# Reading a nanobody interface on a RelE/ParE toxin

An aspartate juts from a helix of the target, a type II toxin-antitoxin system RelE/ParE family toxin from Polyangium, and several residues of one nanobody loop gather around it. Structures and outcomes alike are computed, so every gain or loss in binding is predicted, not measured.

Target: MRVELLSEARSELQAAAHWYDEQQPGLGDEFVGAVSRVIESVRKTPAAFPVWPGTEGGPTLIRRALVDRFPYAVAFEVHAECVLVLGIPHTRRHPLYWFKRAF

Starting nanobody: QVQLVESGGGLVQPGGSLRLSCVDSRSNLILYISNWYRQAPGKERELVAALANYRSTNYADSVKGRFTISRDNAKNTVYLQMRDLKPEDTAVYYCNLENRFSDEPDPWGQGTQVTVSS

Predicted complex (target, then binder):
């Protein structure tokens, strides 16, 4: 199953990686690596991840996968041909700002 | 289906420059380690340049200071800028996108020929 990222999700990933690398050189690579690892787990078993709390009433199931070591999550939908990543939000900020991107 | 398409190769004089491109159809290039390999006739494929998930780079000693790997995530394209080319750089160049966490085979392109000759 393919994984697709919305352009907004890709931008969030780059911005967070840039910020981490400014804190410590190399930390941006570690952050993106941790996201990549979680996305691979999502690709293999997307239904193993819980539905994102507060989104259960929407037209599609939106699931949450936590990123190890970093206070970020991957928000995604499962479609017939792919997993669509809607956002990579910080878990402590405006937790549903990406919800407008869902159907 | 994943497809990688390399381009930008050709015939060039010693001391010349070329920029290779590799386009990935998956639209999520930032999630991969980007690699350029080369293979000369009768030799094993060797790593030339690598770009980690965000921006750390690594180069073969033989190309340091002459080659630069980069990518444009908006265009889903990985580049290899080659300067001060030498006859020893003659080879087929391949891009490869590596996912350290996947058990799927990493995709390879068909390659692009670089020939450095007078």
């Amino acid at each position: 199953m393919r994984v697709e990222l919305l352009s907004e999700a890709r931008s969030e990933l780059q911005a967070a990686a840039h910020w981490y690398d400014e804190q410590q050189p190399g930390l941006g690579d570690e952050f993106v690596g941790a996201v990549s690892r979680v996305i691979e787990s999502v690709r293999k078993t997307p239904a193993a991840f819980p539905v994102w709390p507060g989104t259960e009433g929407g037209p599609t199931l939106i699931r949450r996968a936590l990123v190890d070591r970093f206070p970020y999550a991957v928000a995604f939908e499962v479609h017939a041909e792919c997993v669509l990543v809607l956002g990579i939000p910080h878990t402590r900020r405006h937790p549903l700002y990406w919800f407008k991107r869902a159907f | 289906q994943v497809q990688l398409v390399e381009s930008g190769g050709g015939l060039v004089q010693p001391g010349g420059s070329l920029r290779l491109s590799c386009v990935d159809s998956r639209s999520n290039l930032i999630l991969y380690i980007s690699n350029w390999y080369r293979q000369a006739p009768g030799k094993e494929r060797e790593l030339v340049a690598a770009l980690a998930n965000y921006r750390s780079t690594n180069y073969a000693d033989s190309v340091k200071g002459r080659f630069t790997i980069s990518r444009d995530n908006a265009k889903n394209t990985v580049y290899l800028q080659m300067r001060d080319l030498k006859p020893e750089d003659t080879a087929v160049y391949y891009c490869n996108l590596e996912n350290r966490f996947s058990d799927e085979p990493d995709p390879w392109g068909q390659g692009t020929q670089v020939t450095v000759s007078s």

Numbering runs sequentially along each chain, without an antibody scheme. Initially, the binder's CDR1 loop meets target V3, L13, Q14, S36 and I39. CDR2 covers the patch from A17 to V32, including that aspartate, D29, while CDR3 follows the helix from G33 to K44. Each candidate changes the baseline, the best binder so far.

## Candidate 1

Q: What follows from N to D at position 28 and N to F at 99?

A: The candidate scores below the baseline. Binder D28 gains a salt bridge to target R10, but F99 cannot keep asparagine's hydrogen bond to target E40, and binder S102 loses its own. Those losses may outweigh the new charge pair.

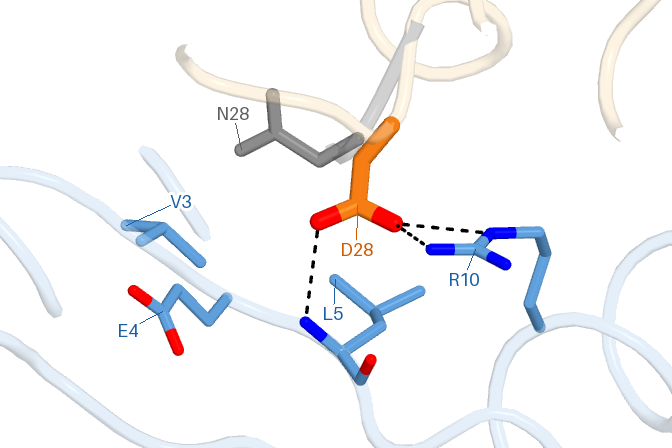
N to D at 28 near target V3, L5 and R10, with the old side chain gray, the new orange and the target blue. Each close-up shows one of several predicted models, with close polar atoms joined by dashes; the text follows the consensus of the predictions, so the two can differ.

## Candidate 2

Q: What about N to Y at position 53, Y to R at 54, N to L at 99 and E to Q at 104?

A: The calculation strongly disfavors them and finds no reliable placement. Binder Y54 covers target A17, H18, D21, G28 and D29 in the baseline, and binder E104 pairs with target R43. Losing either could matter.

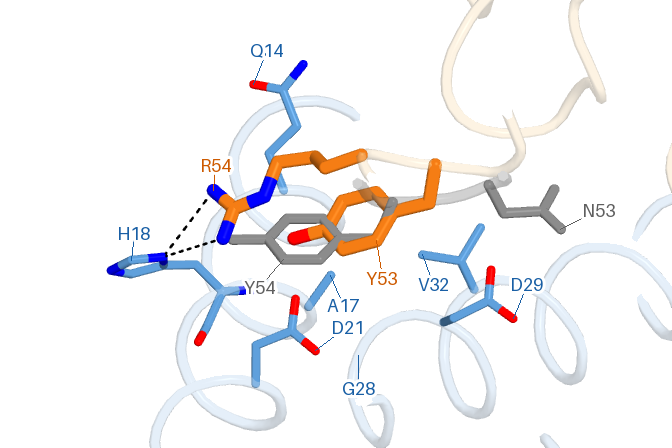
Y to R at 54 and N to Y at 53 near target H18, D29 and V32.

## Candidate 3

Q: How do L to F at position 31, Y to H at 54 and S to E at 102 fare?

A: They score far below the baseline, with the binding position uncertain. Histidine offers a smaller, more polar ring, and glutamate puts negative charge where serine bonded to target E40. Both are plausible costs.

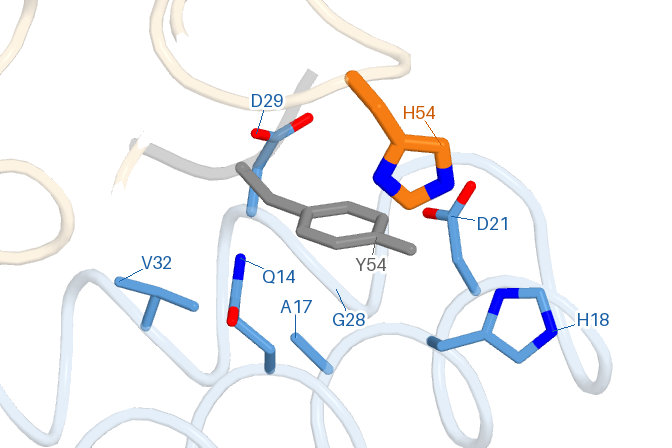
Y to H at 54, overlaid on the baseline pose near target A17, H18 and D29.

## Candidate 4

Q: And R to K at position 26 with Y to V at 54?

A: This pair is heavily disfavored. The binder docks differently, with V54 against target E30, away from the tyrosine's patch. Since binder R26 only grazes the target in the baseline, losing the ring is the likelier cause.

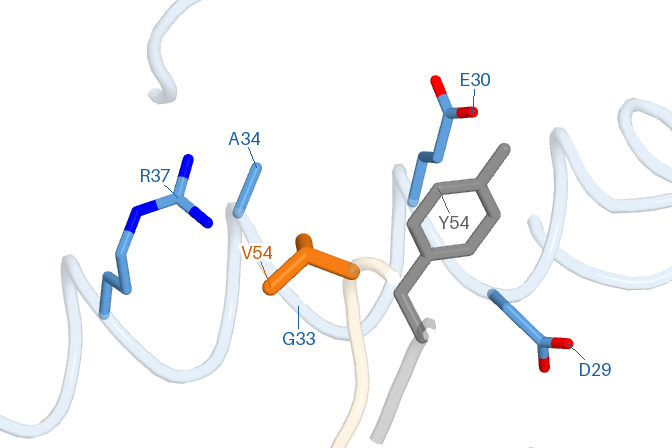
Y to V at 54 in overlaid binders near target D29, E30 and G33.

## Candidate 5

Q: What comes of Y to R at position 54, R to K at 55, F to R at 101 and D to H at 103?

A: The result scores far below the baseline and has no dependable pose. Two packing rings give way to flexible, charged arginines, and the acid that paired with target K44 disappears. Their effects cannot be separated.

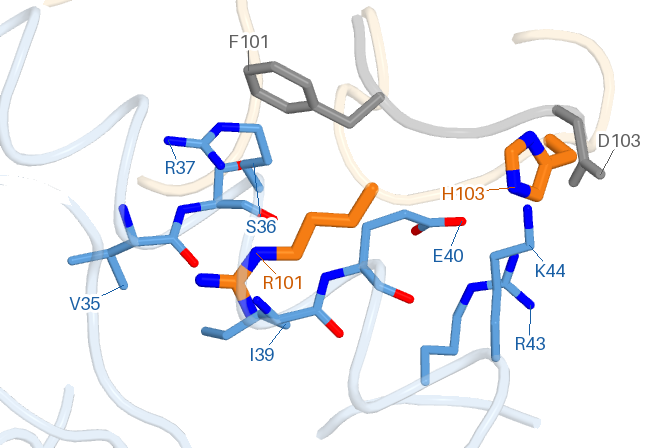
F to R at 101 and D to H at 103, overlaid on the baseline pose near target R37, E40 and K44.

## Candidate 6

Q: What if the changes are Y to N at position 54 and R to K at 55?

A: The calculation strongly disfavors them, leaving the docking unresolved. Lysine keeps the charge that paired with target D21, so suspicion falls on asparagine, which cannot cover a ring's area.

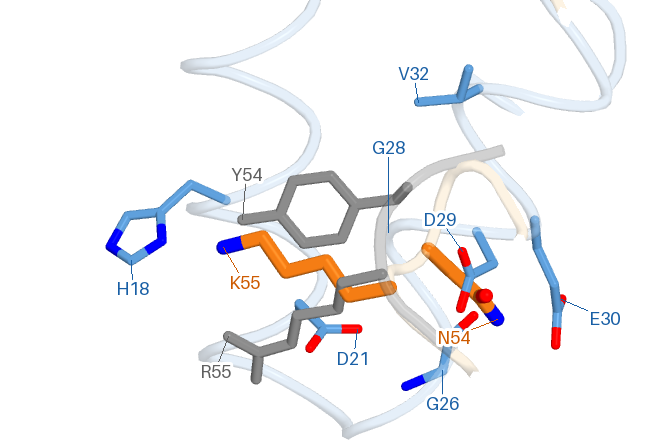
Y to N at 54 and R to K at 55, overlaid on the baseline pose near target H18, D21 and D29.

## Candidate 7

Q: Where do N to K at position 28, F to V at 101 and S to H at 102 lead?

A: To a design that scores below the baseline. Binder K28 sits near the like-charged target R43. Valine keeps only target E40 from the phenylalanine's broad footprint, and binder positions 99 and 102 stop hydrogen bonding to that glutamate.

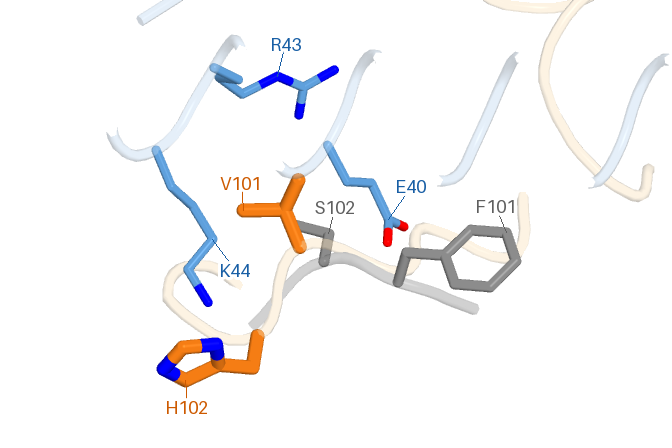
F to V at 101 and S to H at 102 in overlaid binders near target E40, R43 and K44.

## Candidate 8

Q: What happens with Y to F at position 54, R to S at 100 and F to G at 101?

A: The calculation favors the set, which becomes the baseline. Binder F54 keeps the tyrosine's packing without its hydrogen bond to target H18. Binder S100 bonds to target R37, which arginine might repel, and binder N53 extends its packing to target D29 and G33. Together these may offset the packing that glycine gives up.

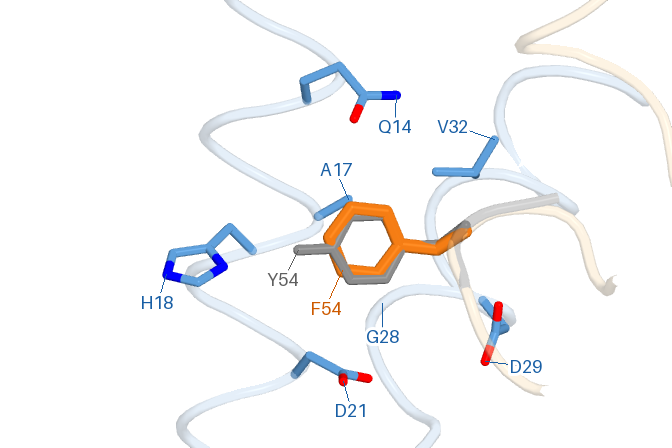
Y to F at 54 near target A17, H18, D21 and D29.

## Candidate 9

Q: What about L to F at position 29, F to Y at 54, S to R at 100 and G to I at 101?

A: This scores far below the baseline, although binder Y54 regains the bond to target H18. Binder R100 loses serine's hold on target R37, I101 reaches target V3 and I39, and D103 comes near the like-charged target E40. A rearranged CDR3 may be responsible.

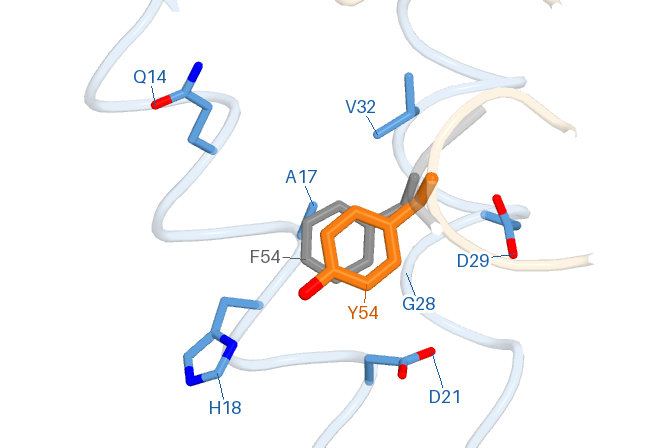
F to Y at 54 near target A17, H18, D21 and D29.

## Candidate 10

Q: How do S to Q at position 27, N to I at 28, S to Y at 56 and N to T at 99 compare?

A: They are strongly disfavored. Hydrogen bonds vanish from binder positions 27 and 28 to target R10, from the side chain at 56 to target D29, and from 99 to target S36. Isoleucine's new packing on the target's first strand seems poor compensation.

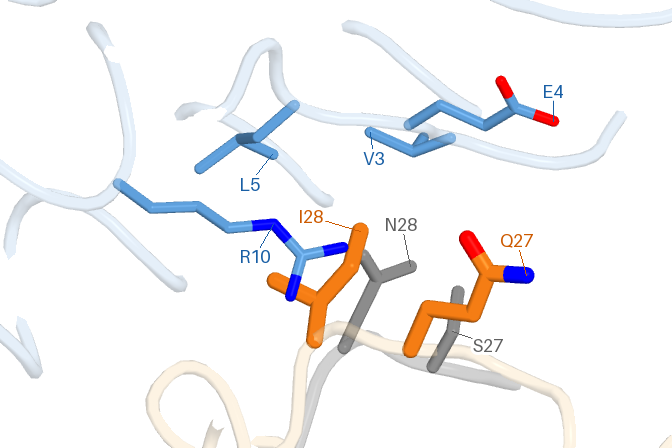
N to I at 28 and S to Q at 27 near target V3, L5 and R10.

## Candidate 11

Q: And N to I at position 28, N to S at 53 and S to R at 100?

A: The trio scores far below the baseline. Binder I28 cannot hydrogen bond to target R10, the shorter S53 retains only target V32, and R100 brings positive charge beside target R37. Each could contribute.

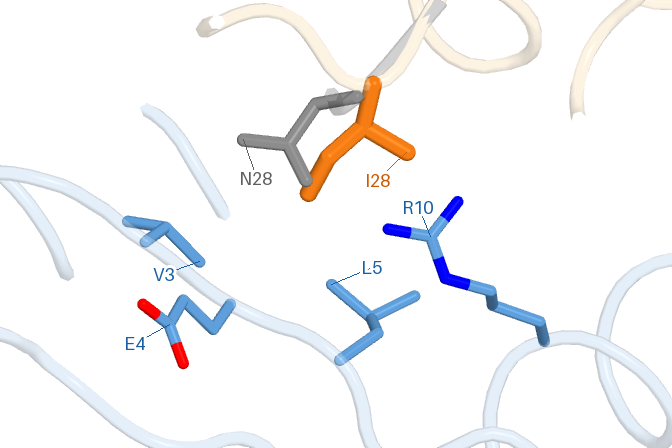
N to I at 28 near target E4, L5 and R10.

## Candidate 12

Q: What results from N to K at position 28, A to M at 52, S to T at 100 and S to Y at 102?

A: The calculation heavily disfavors them and settles on no pose. Lysine might repel target R10, and larger side chains might crowd target D29 and E40, but these remain guesses.

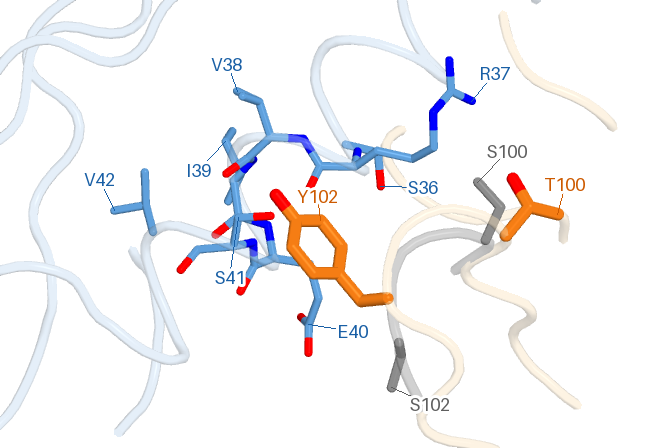
S to Y at 102 and S to T at 100, overlaid on the baseline pose near target R37 and E40.

## Candidate 13

Q: What about N to D at position 28, N to F at 53, R to K at 55 and G to Y at 101?

A: This scores above the baseline and replaces it. Binder D28 turns a hydrogen bond with target R10 into a salt bridge, while K55 preserves the pairing with target D21. Binder F53 lies over target V32, G33 and S36, and Y101 over G33, R37 and E40. Having no side chain, target G33 plausibly leaves room for rings, though no single change can claim the gain.

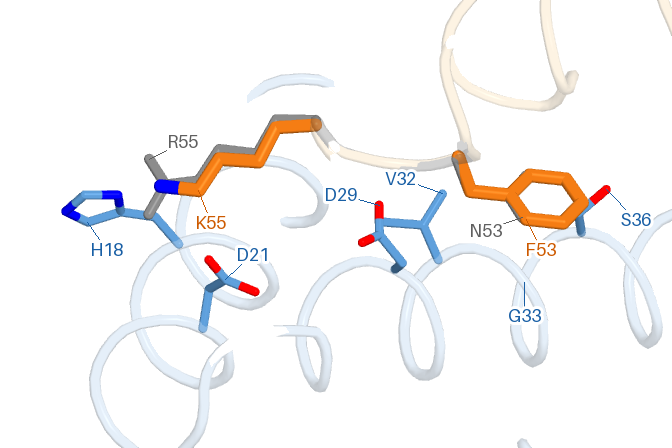
N to F at 53 and R to K at 55 near target D21, V32, G33 and S36.

## Candidate 14

Q: How does the binder respond to F to V at position 54 and K to E at 55?

A: It scores far below the baseline. Valine covers less, losing the packing on target H18 and D29. Glutamate gives up the salt bridge to target D21, and its charge probably suits this acidic patch badly.

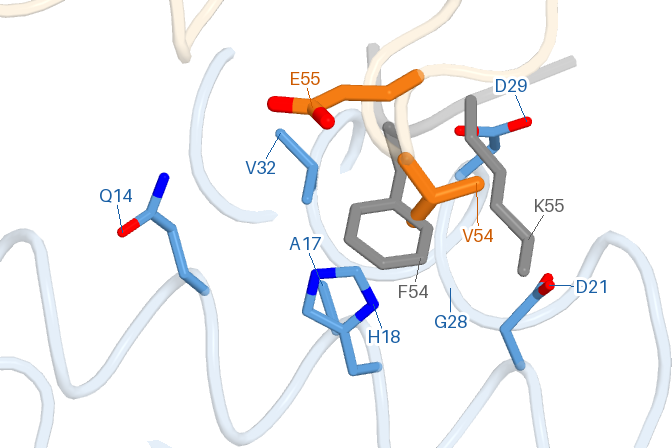
F to V at 54 and K to E at 55 near target H18, D21 and D29.

## Candidate 15

Q: What of I to Y at position 30 and Y to D at 101?

A: The pair is disfavored. Binder Y30 adds packing on target L5, but D101 loses contact with target G33 and the hydrogen bond to R37. An acid beside target E40 may also be costly.

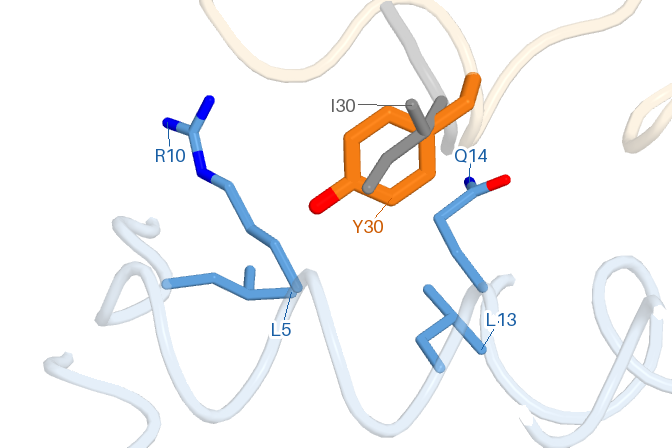
I to Y at 30 near target L5, R10 and L13.

## Candidate 16

Q: And F to E at position 54 with N to K at 99?

A: They score far below the baseline, with no trustworthy placement. Lysine could in principle pair with target E40, but glutamate replaces a ring lying between target D21 and D29, where repulsion is likely.

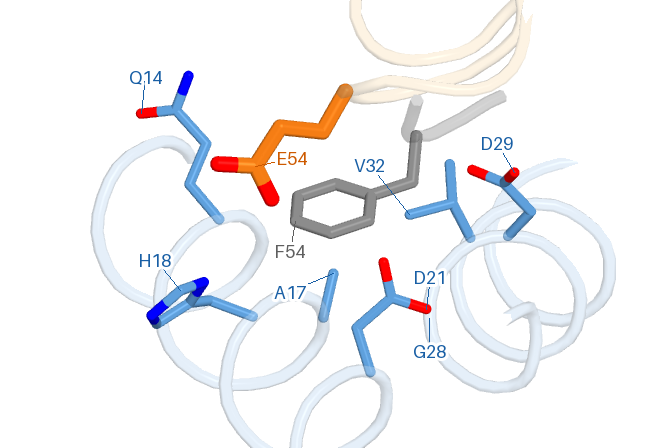
F to E at 54 near target H18, D21 and D29.

## Candidate 17

Q: What follows from L to I at position 29 and Y to R at 32?

A: The calculation favors both together, making a new baseline. Neither new residue holds a steady target contact, so any effect is probably indirect. Binder L31 regains packing on target S36, F54 reaches target Q14, and framework N73 bonds to target R10, while K55 loses its salt bridge.

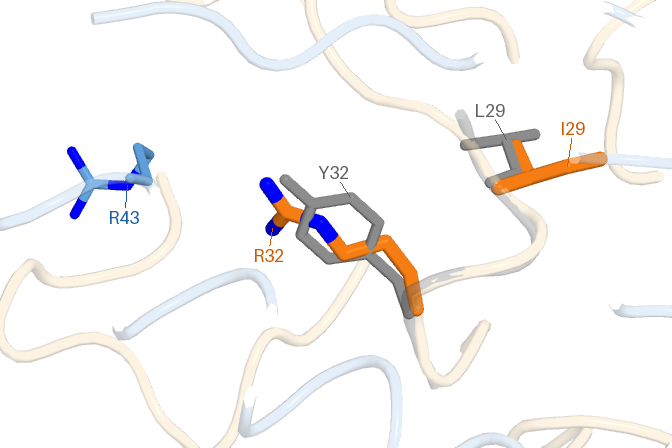
Y to R at 32 and L to I at 29, with target R43.

## Candidate 18

Q: How do D to S at position 28 and I to F at 30 fare?

A: They score below the baseline. Binder F30 adds target L5 to its packing, but serine drops the salt bridge to target R10, and binder N73 loses its bonds to target R10 and Q14. The extra bulk apparently does not repay these losses.

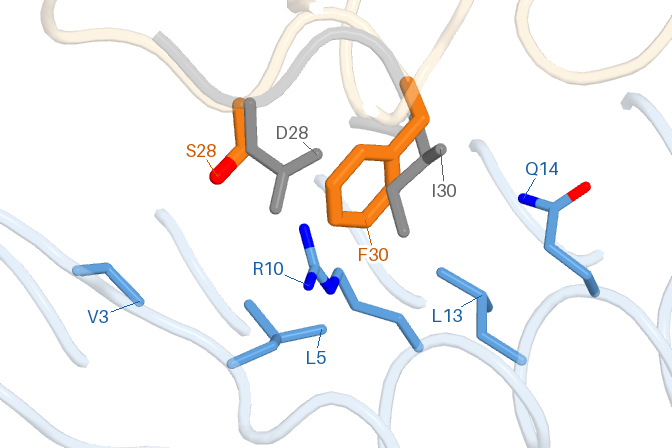
I to F at 30 and D to S at 28 near target L5, R10 and L13.

## Candidate 19

Q: What happens with D to G at position 28, F to L at 53 and F to W at 54?

A: The set is strongly disfavored. Binder W54 packs broadly and bonds to target D21, but G28 abandons target R10 and L53 keeps only target V32. Binder L31 also loses target S36, so tryptophan itself need not be at fault.

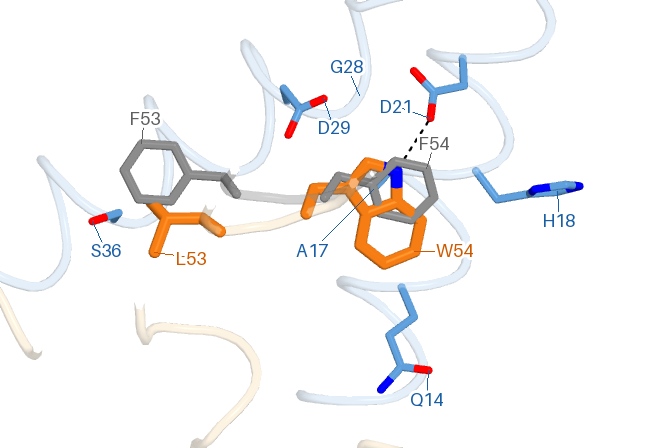
F to W at 54 and F to L at 53 near target H18, D21, D29 and S36.

## The resulting design

Candidate 17 is the best overall, carrying forward the changes of candidates 8 and 13, except that tyrosine supersedes glycine at 101. It scores far above the start, with a confidently predicted interface.

Final nanobody: QVQLVESGGGLVQPGGSLRLSCVDSRSDIILRISNWYRQAPGKERELVAALAFFKSTNYADSVKGRFTISRDNAKNTVYLQMRDLKPEDTAVYYCNLENSYSDEPDPWGQGTQVTVSS

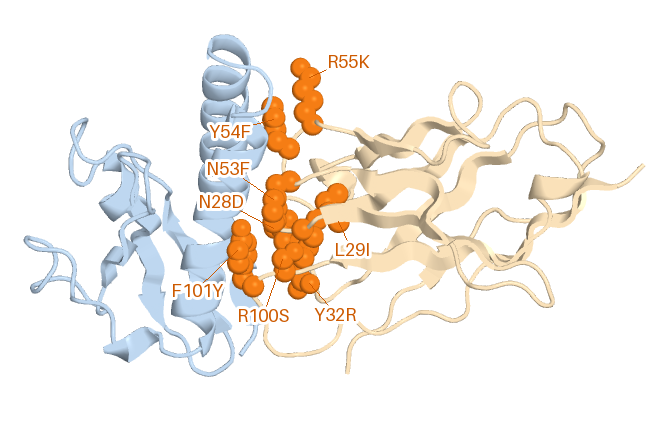
The final complex, with the target pale blue, the binder pale orange and side chains differing from the start as orange spheres.

## What this target wants

The predictions favor a phenyl ring at binder position 54, over target A17, H18, D21, G28 and D29, with tyrosine's hydroxyl apparently dispensable. Backbone hydrogen bonds from binder 54 to 56 and the serine side chain at 56 surround target D29. The best design also has rings at binder 53 and 101 along the helix bearing target G33, although glycine at 101 appears in one favored set.

Around this core, the favored binder places acids at 28 and 103 opposite target R10 and K44, a base at 55, serine at 100 and a hydrogen bond donor at 99 for target E40. Its aliphatic residues at 30 and 31 pack on target L13 and I39.

The calculations argue against small or charged residues at binder 54, an acid at 55, and lysine or isoleucine at 28. Because every candidate combines changes, these preferences remain inferences.